# A nanobody against flavin reductase, side chain by side chain

An arginine stands out from a loop of flavin reductase, a positive charge in a site rich in leucines and prolines. This site is the target of the nanobody examined here. All structures and outcomes below come from computer prediction, and none was measured in an experiment.

Target sequence: MPHTEGRARKSTHSPLRPSWRCPVCGILWPCSTAKLRLLGEYREDRPGLLTYLATVQKQAEADLAALNPGVALPDLTPRFVGWAQTR

Starting nanobody: QVQLQESGGGLVQAGGSLRLSCTTSGRTFGVVELSWFRQAPGEEREFVGAIYLKTGETYYADSVKGRFTISRDNAKNTFYLQMNSLKTEDTAVYYCAAARLSSSDDDYGFSEYWGQGTQVTVSS

In silico complex, binder last:
Amino acid sequence: MPHTEGRARKSTHSPLRPSWRCPVCGILWPCSTAKLRLLGEYREDRPGLLTYLATVQKQAEADLAALNPGVALPDLTPRFVGWAQTR
Amino acid sequence: QVQLQESGGGLVQAGGSLRLSCTTSGRTFGVVELSWFRQAPGEEREFVGAIYLKTGETYYADSVKGRFTISRDNAKNTFYLQMNSLKTEDTAVYYCAAARLSSSDDDYGFSEYWGQGTQVTVSS
Repeated sequence: MPHTEGRARKSTHSPLRPSWRCPVCGILWPCSTAKLRLLGEYREDRPGLLTYLATVQKQAEADLAALNPGVALPDLTPRFVGWAQTR
Repeated sequence: QVQLQESGGGLVQAGGSLRLSCTTSGRTFGVVELSWFRQAPGEEREFVGAIYLKTGETYYADSVKGRFTISRDNAKNTFYLQMNSLKTEDTAVYYCAAARLSSSDDDYGFSEYWGQGTQVTVSS
């Protein structure tokens, strides 16, 4: 039965590129929903989670630097990786 | 901090056009991104589009590409969302937002500011 197909797809909480905002929450990605999904997906693979987050951090650094030439951007490690290194 | 105020919302027939405005004020030094989001009743908020201030580049959600355009008037501290070929699905409260560089440790180097919203209603 048809229902809210297009709206359900919008609730993935995957990051927008190149802004790296959550398209659902509007905040800087990762949002709380994204963090919970990642913790669940990597439940028994902390090294895999940290590797993935470091990879996406590098992508975000490149995207944000390209959008903001000449701007001294902040260190993104606390945002992308730091939350997962603490319990 | 940064104050944002939307205006220009209203009732428009499907196929019509509407231009929203967002006026920025306050501590705007360090604002790097201005953006539009929208939220329909019973729905989660969704991204509409953004403009990056150093490059002037704009980015849009797939659902509005080709129909909506973001522009700026720096002399008026205002940016706009030009909405063309409106559909009933575009009915929502529209919010503008700003991302500003911050020296605070708790905000990941950015502070986010939001307007109060303006209603857009597209009738068939």

Residues are numbered sequentially along each chain, not by an antibody numbering scheme. Every substitution is in the binder, whose three variable loops are CDR1, CDR2 and CDR3. Each round begins from the best design so far and is compared with it.

## Where CDR3 and CDR2 meet the target

Round 1. In CDR3, Leu101 only grazes the target's Val71, Leu73 and Pro74. What does Leu101Ala do?

Prediction: The variant scores below the starting design, which is retained. It cannot be placed reliably on the target, so there are no new contacts to interpret. Even the light touch of leucine may supply useful nonpolar surface that alanine lacks.

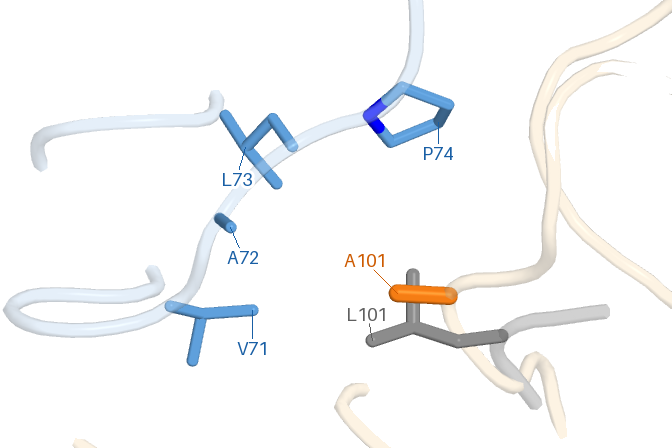
Leu101Ala beside target Val71, Ala72, Leu73 and Pro74, with the old side chain in gray, the new one in orange and target residues in blue. These views use one predicted model apiece and draw its polar contacts as dashes; some don't hold up in repeat predictions, and the text doesn't count them.

Round 2. Tyr59 in CDR2 rests against the target's Pro18 and Leu67. How does the smaller, polar side chain of Tyr59Asn fare?

Prediction: Predicted binding is about the same, and tyrosine stays. Asn59 lies against target Leu16, Pro18 and Ser19, with hydrogen bonds to Ser19 and to the backbone of Arg17 and Ser19. Elsewhere, some contacts form and others disappear. The new hydrogen bonds may only repay the cost of taking polar groups out of water.

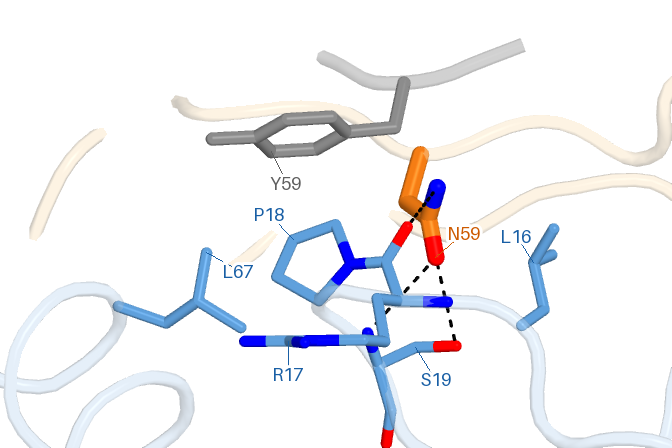
Tyr59Asn with target Leu16, Arg17, Pro18, Ser19 and Leu67.

Round 3. Glu57, also in CDR2, hardly reaches Leu67 on a target helix. What follows from Glu57Ile?

Prediction: The variant scores about level with the start and is not kept. Ile57 settles against Leu67, and binder Thr55 gains a hydrogen bond to that residue's backbone, but binder Val32 loses contact with target Asn68. The gains and the loss may cancel.

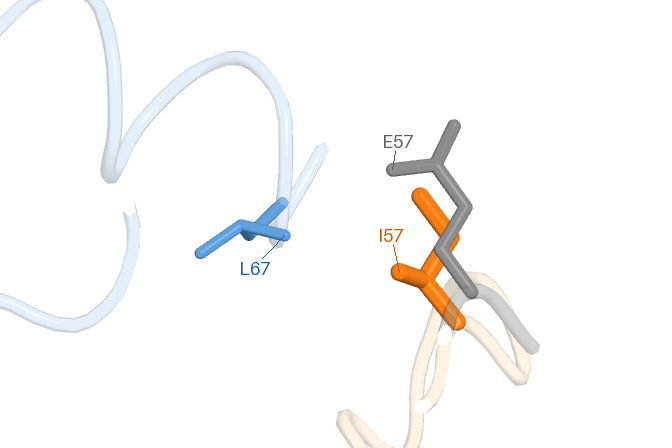
Glu57Ile next to target Leu67.

Round 4. Binder Glu57 still skims target Leu67, as binder Leu101 does target Val71, Leu73 and Pro74. What if Glu57Ile and Leu101Phe are made together?

Prediction: Predicted affinity rises, and the design with both substitutions becomes the best so far. Ile57 contacts Leu67, while Phe101 spreads across target Asn68, Val71, Leu73 and Pro74. The nanobody shifts: among other changes, its Tyr108 gains a hydrogen bond to target Lys35, and its Phe47 trades target Pro23 for Arg21. Since Glu57Ile alone makes little difference, the broad phenyl ring is the likelier cause, although the two substitutions may cooperate.

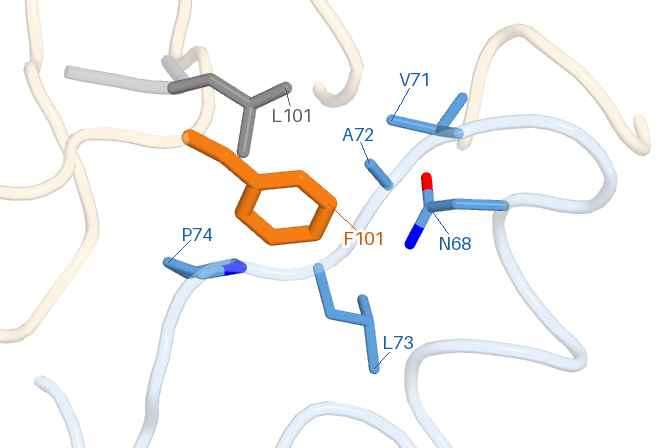
Leu101Phe with target Asn68, Val71, Ala72, Leu73 and Pro74.

## The CDR1 and CDR2 contacts

Round 5. Val32 in CDR1 now sits against the target's Val71. How does Val32Thr, similar in shape but more polar, compare?

Prediction: This variant is expected to be a weaker binder, so valine remains. Thr32 still touches Val71, but the hydrogen bond from binder Tyr108 to target Lys35 is lost. A hydroxyl in place of a methyl is probably a poorer match for a nonpolar neighbour.

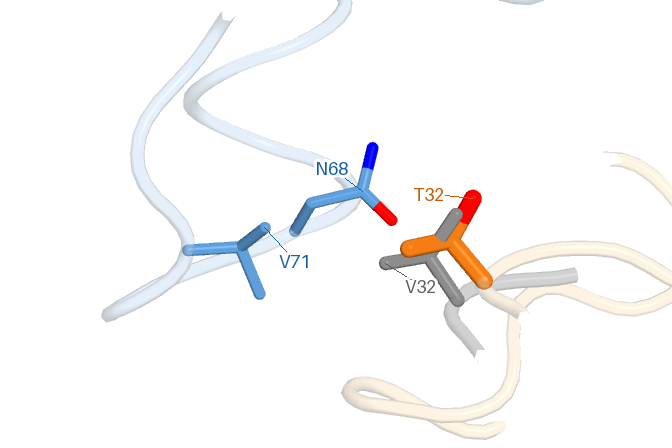
Val32Thr near target Asn68 and Val71.

Round 6. What happens when the same valine, lying against target Val71, is shortened by Val32Ala?

Prediction: Predicted binding is weaker, and valine again stays. Ala32 no longer rests on Val71 and only brushes target Asn68. Together with the threonine result, this suggests that the position needs both reach and nonpolar character.

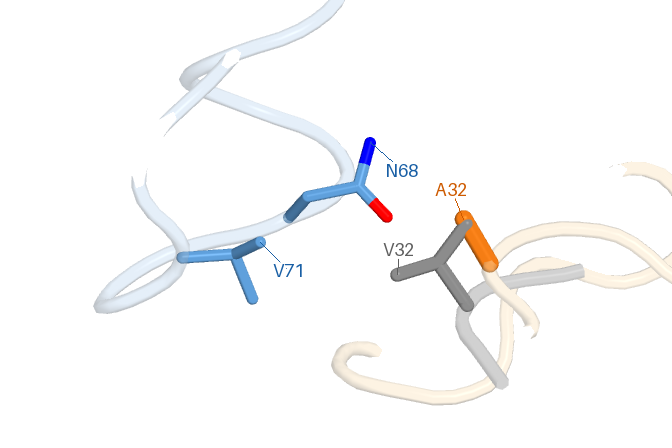
Val32Ala near target Asn68 and Val71.

Round 7. Binder Ile57 leans on target Leu67. What is the effect of Ile57Leu, which moves the branch in the side chain?

Prediction: The variant scores below the best design so far and is set aside. Leu57 makes only glancing contact with Leu67, and the nanobody changes position. Its Glu44 and Glu112 gain contacts, while its Tyr108 loses target Lys35 and Arg79. Because glutamate and isoleucine score alike in the starting design, the cause may be leucine's shape and the accompanying shift more than the fading Leu67 contact itself.

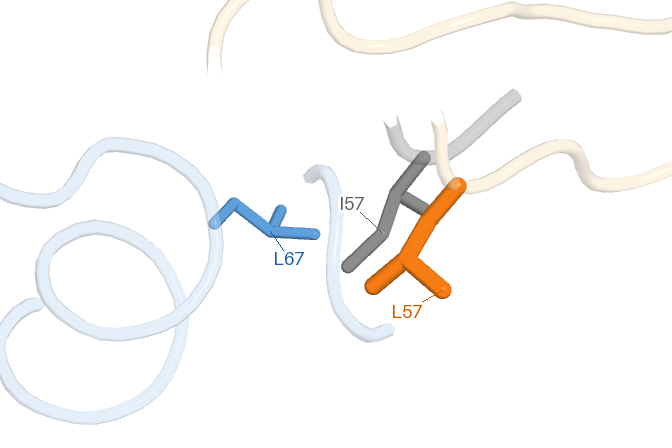
Ile57Leu next to target Leu67.

Round 8. Glu33 in CDR1 forms a salt bridge with the target's Arg21. What comes of Glu33Arg?

Prediction: Predicted affinity falls steeply, and glutamate is retained. No dependable arrangement of the complex emerges. The likely reason is electrostatic, since the substitution removes a negative partner of Arg21 and puts another positive charge beside it.

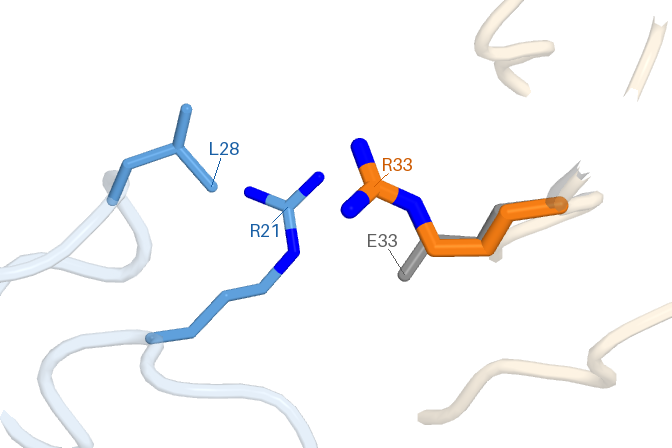
Glu33Arg laid onto the earlier design's pose, with target Arg21 and Leu28.

## Aromatic positions in CDR2 and CDR3

Round 9. Binder Phe101 covers the target's Asn68, Val71, Leu73 and Pro74. How does the design respond to Phe101Val?

Prediction: Predicted binding is weaker, so phenylalanine stays. Val101 keeps only Pro74, and several contacts of the binder's framework rearrange. Valine is nonpolar but appears too short to span this target loop.

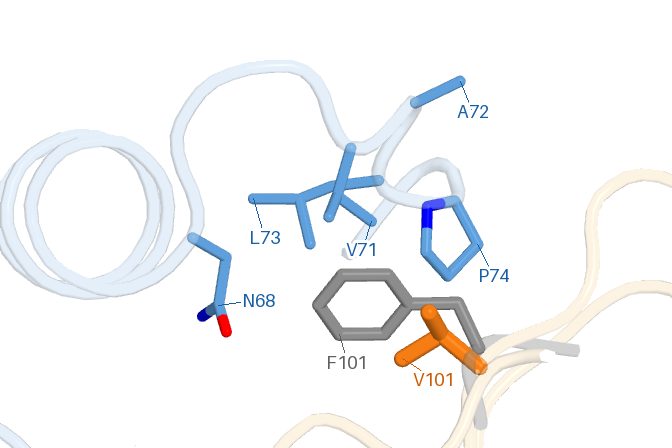
Phe101Val with target Asn68, Val71, Ala72, Leu73 and Pro74.

Round 10. Tyr52 in CDR2 lies against target Leu67. What does Tyr52Asp bring?

Prediction: The variant scores far below the best design so far and is dropped. Its placement is too uncertain for contacts to be read. Plausibly, aspartate both removes a ring that covers Leu67 and brings a charge to a surface that cannot compensate for it.

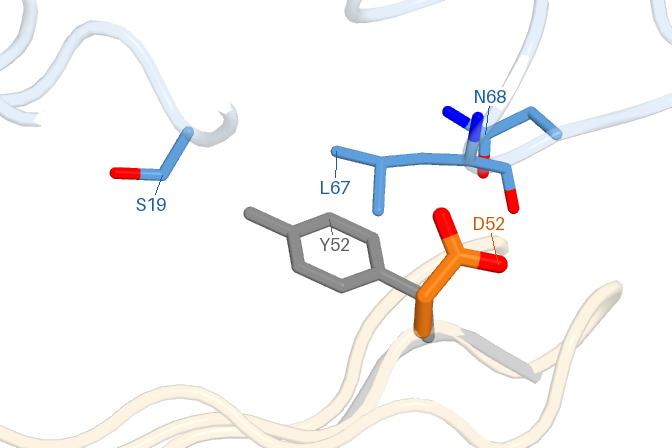
Tyr52Asp laid onto the earlier design's pose, with target Ser19, Leu67 and Asn68.

Round 11. At this stage, binder Tyr59 contacts the target's Arg17 and Pro18. Where does Tyr59Met leave the design?

Prediction: Predicted binding is stronger, and Met59 is carried forward. It lies along target Leu16, Pro18 and Ser19, although binder Tyr108 loses its hydrogen bond to target Lys35. Asparagine reaches the same residues in the starting design without benefit, so the advantage may lie in meeting Leu16 and Pro18 with a flexible, nonpolar chain.

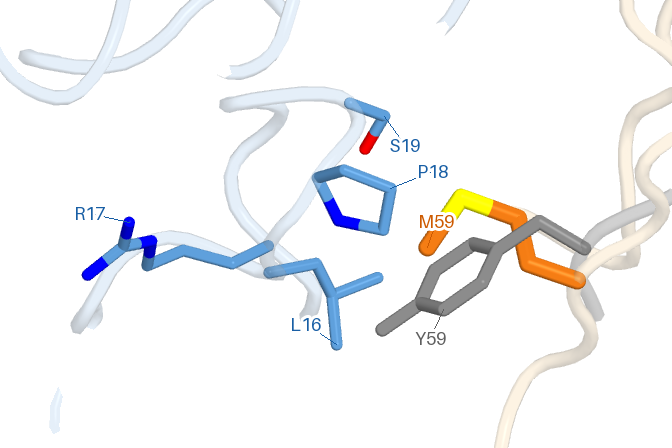
Tyr59Met with target Leu16, Arg17, Pro18 and Ser19.

Round 12. The ring of binder Phe101 still rests on target Asn68, Val71, Leu73 and Pro74. What if Phe101His puts a different ring there?

Prediction: The result is expected to be a much weaker binder and is not kept. His101 holds on to Pro74 alone. Some contacts form elsewhere, but binder Lys54 leaves target Pro69 and binder Met59 leaves target Ser19. Being aromatic seems insufficient when the ring is smaller and more polar.

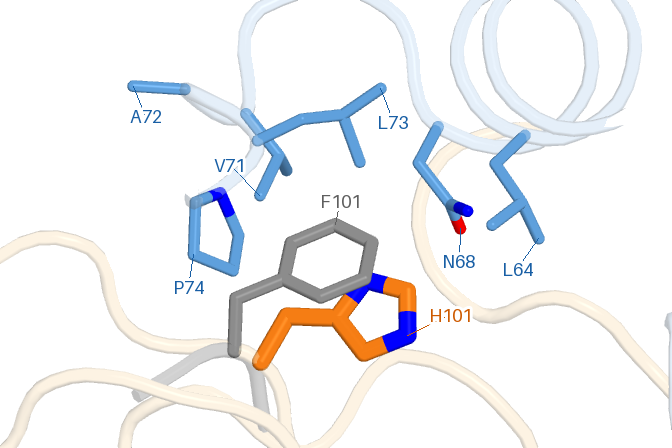
Phe101His with target Leu64, Asn68, Val71, Ala72, Leu73 and Pro74.

Round 13. Phe110 in CDR3 sits on the target's Leu28. How does Phe110Val compare?

Prediction: It scores above the best design so far and takes its place. Val110 preserves the Leu28 contact, and binder Tyr108 now nestles against target Leu28 and Pro30, with a hydrogen bond to the Pro30 backbone. The smaller side chain probably gives the tyrosine room, which illustrates how a substitution can act through a neighbour.

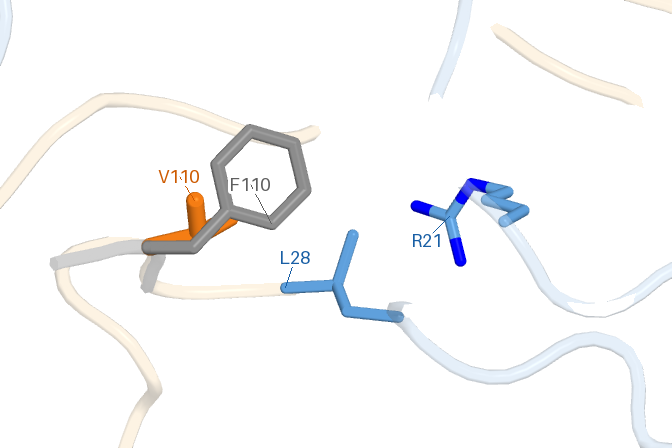
Phe110Val with target Arg21 and Leu28.

## CDR3 and the target loop around Pro74

Round 14. With Val110 in place, binder Phe101 continues to touch target Asn68, Val71, Leu73 and Pro74. What does Phe101Ile do?

Prediction: There is a large fall in predicted affinity, and phenylalanine is retained. Ile101 contacts only Pro74, and the nanobody shifts. It gains framework contacts with target Val24 and Gly26, but its Met59 loses target Leu16, its Phe47 loses Arg21 and its Tyr108 loses Leu28. A branched aliphatic chain apparently cannot replace the flat face of the ring.

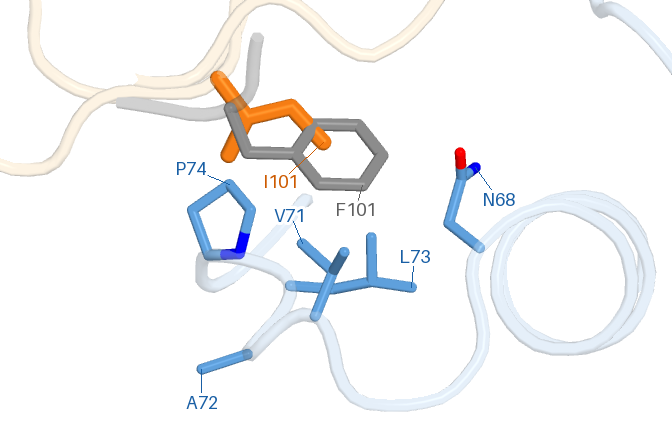
Phe101Ile with target Asn68, Val71, Ala72, Leu73 and Pro74.

Round 15. The adjacent binder residue, Ser102, has only a faint contact with target Pro74. What follows from Ser102Asn?

Prediction: Predicted affinity is essentially unchanged, and serine stays. Asn102 is just as marginal a neighbour of Pro74, which suggests that neither side chain contributes much to the interface.

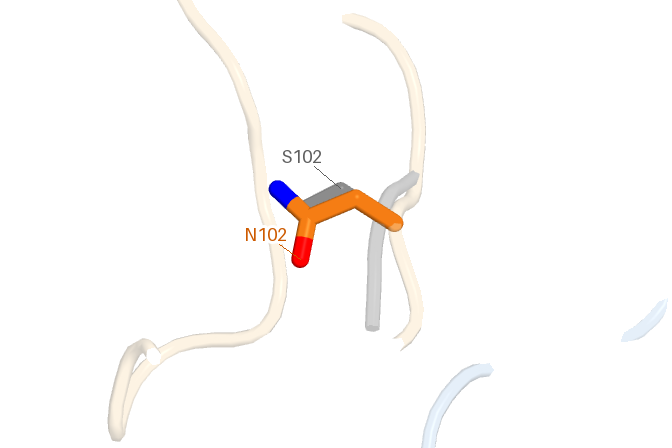
Ser102Asn, with no target residue close enough to be drawn.

Round 16. Binder Phe101 lies across target Asn68, Val71, Leu73 and Pro74. What happens when Phe101Leu restores the starting residue in this setting?

Prediction: Predicted binding is far weaker, so the substitution is not adopted. Leu101 merely skims target Val71, Ala72 and Pro74, and binder Val32 loses Val71. Binder Tyr108 gains target Pro78 but gives up Leu28 and its hydrogen bond to Pro30. As Ile57 is still present, this reversal supports the inference that phenylalanine drives much of the gain in round 4.

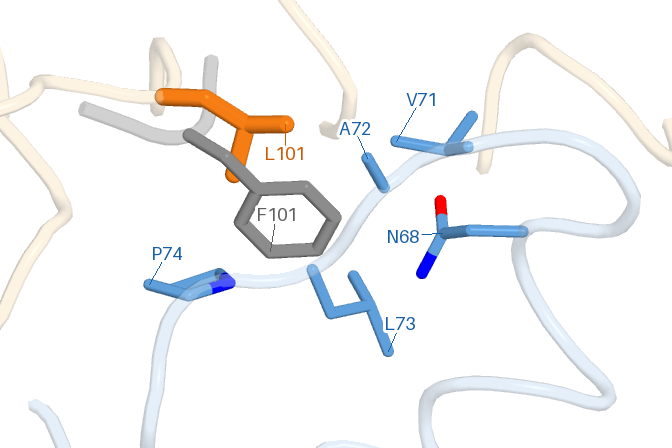
Phe101Leu with target Asn68, Val71, Ala72, Leu73 and Pro74.

## The interface as a whole

The best design overall comes from round 13 and carries Glu57Ile, Tyr59Met, Leu101Phe and Phe110Val. It scores far above the start, and its interface is predicted with moderate confidence.

Final nanobody: QVQLQESGGGLVQAGGSLRLSCTTSGRTFGVVELSWFRQAPGEEREFVGAIYLKTGITMYADSVKGRFTISRDNAKNTFYLQMNSLKTEDTAVYYCAAARFSSSDDDYGVSEYWGQGTQVTVSS

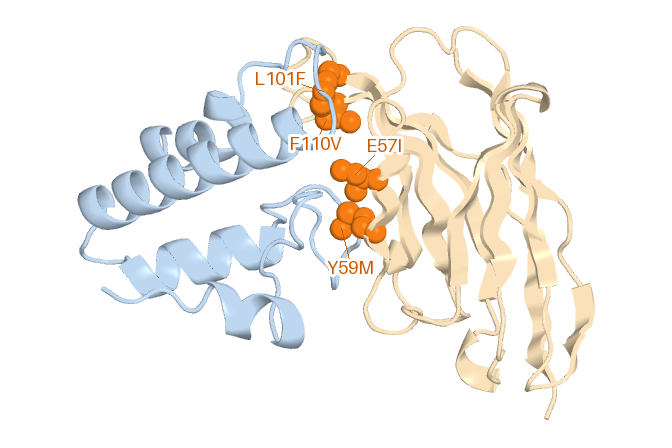
The whole final complex, with the target in pale blue, the binder in pale orange and the side chains that differ from the start as orange spheres.

Over the target loop from Asn68 to Pro74, the predictions favor a broad, nonpolar ring at binder position 101, where phenylalanine outscores valine, histidine, isoleucine and leucine. Against the same loop, they prefer valine at binder position 32 to a shorter or more polar residue. Opposite target Arg21, they favor a negative charge at binder position 33. Binder Glu112 also forms a salt bridge with that arginine, though it is not varied here.

Around target Leu67, the favored binder has tyrosine at 52 and isoleucine at 57, although isoleucine shows no benefit by itself. A flexible, nonpolar methionine at 59 suits target Leu16 and Pro18. A compact valine at 110 suits target Leu28 and appears to leave space for binder Tyr108.

The predictions argue most strongly against reversing the charge at binder position 33, putting aspartate in place of the ring at 52, and giving up phenylalanine at 101.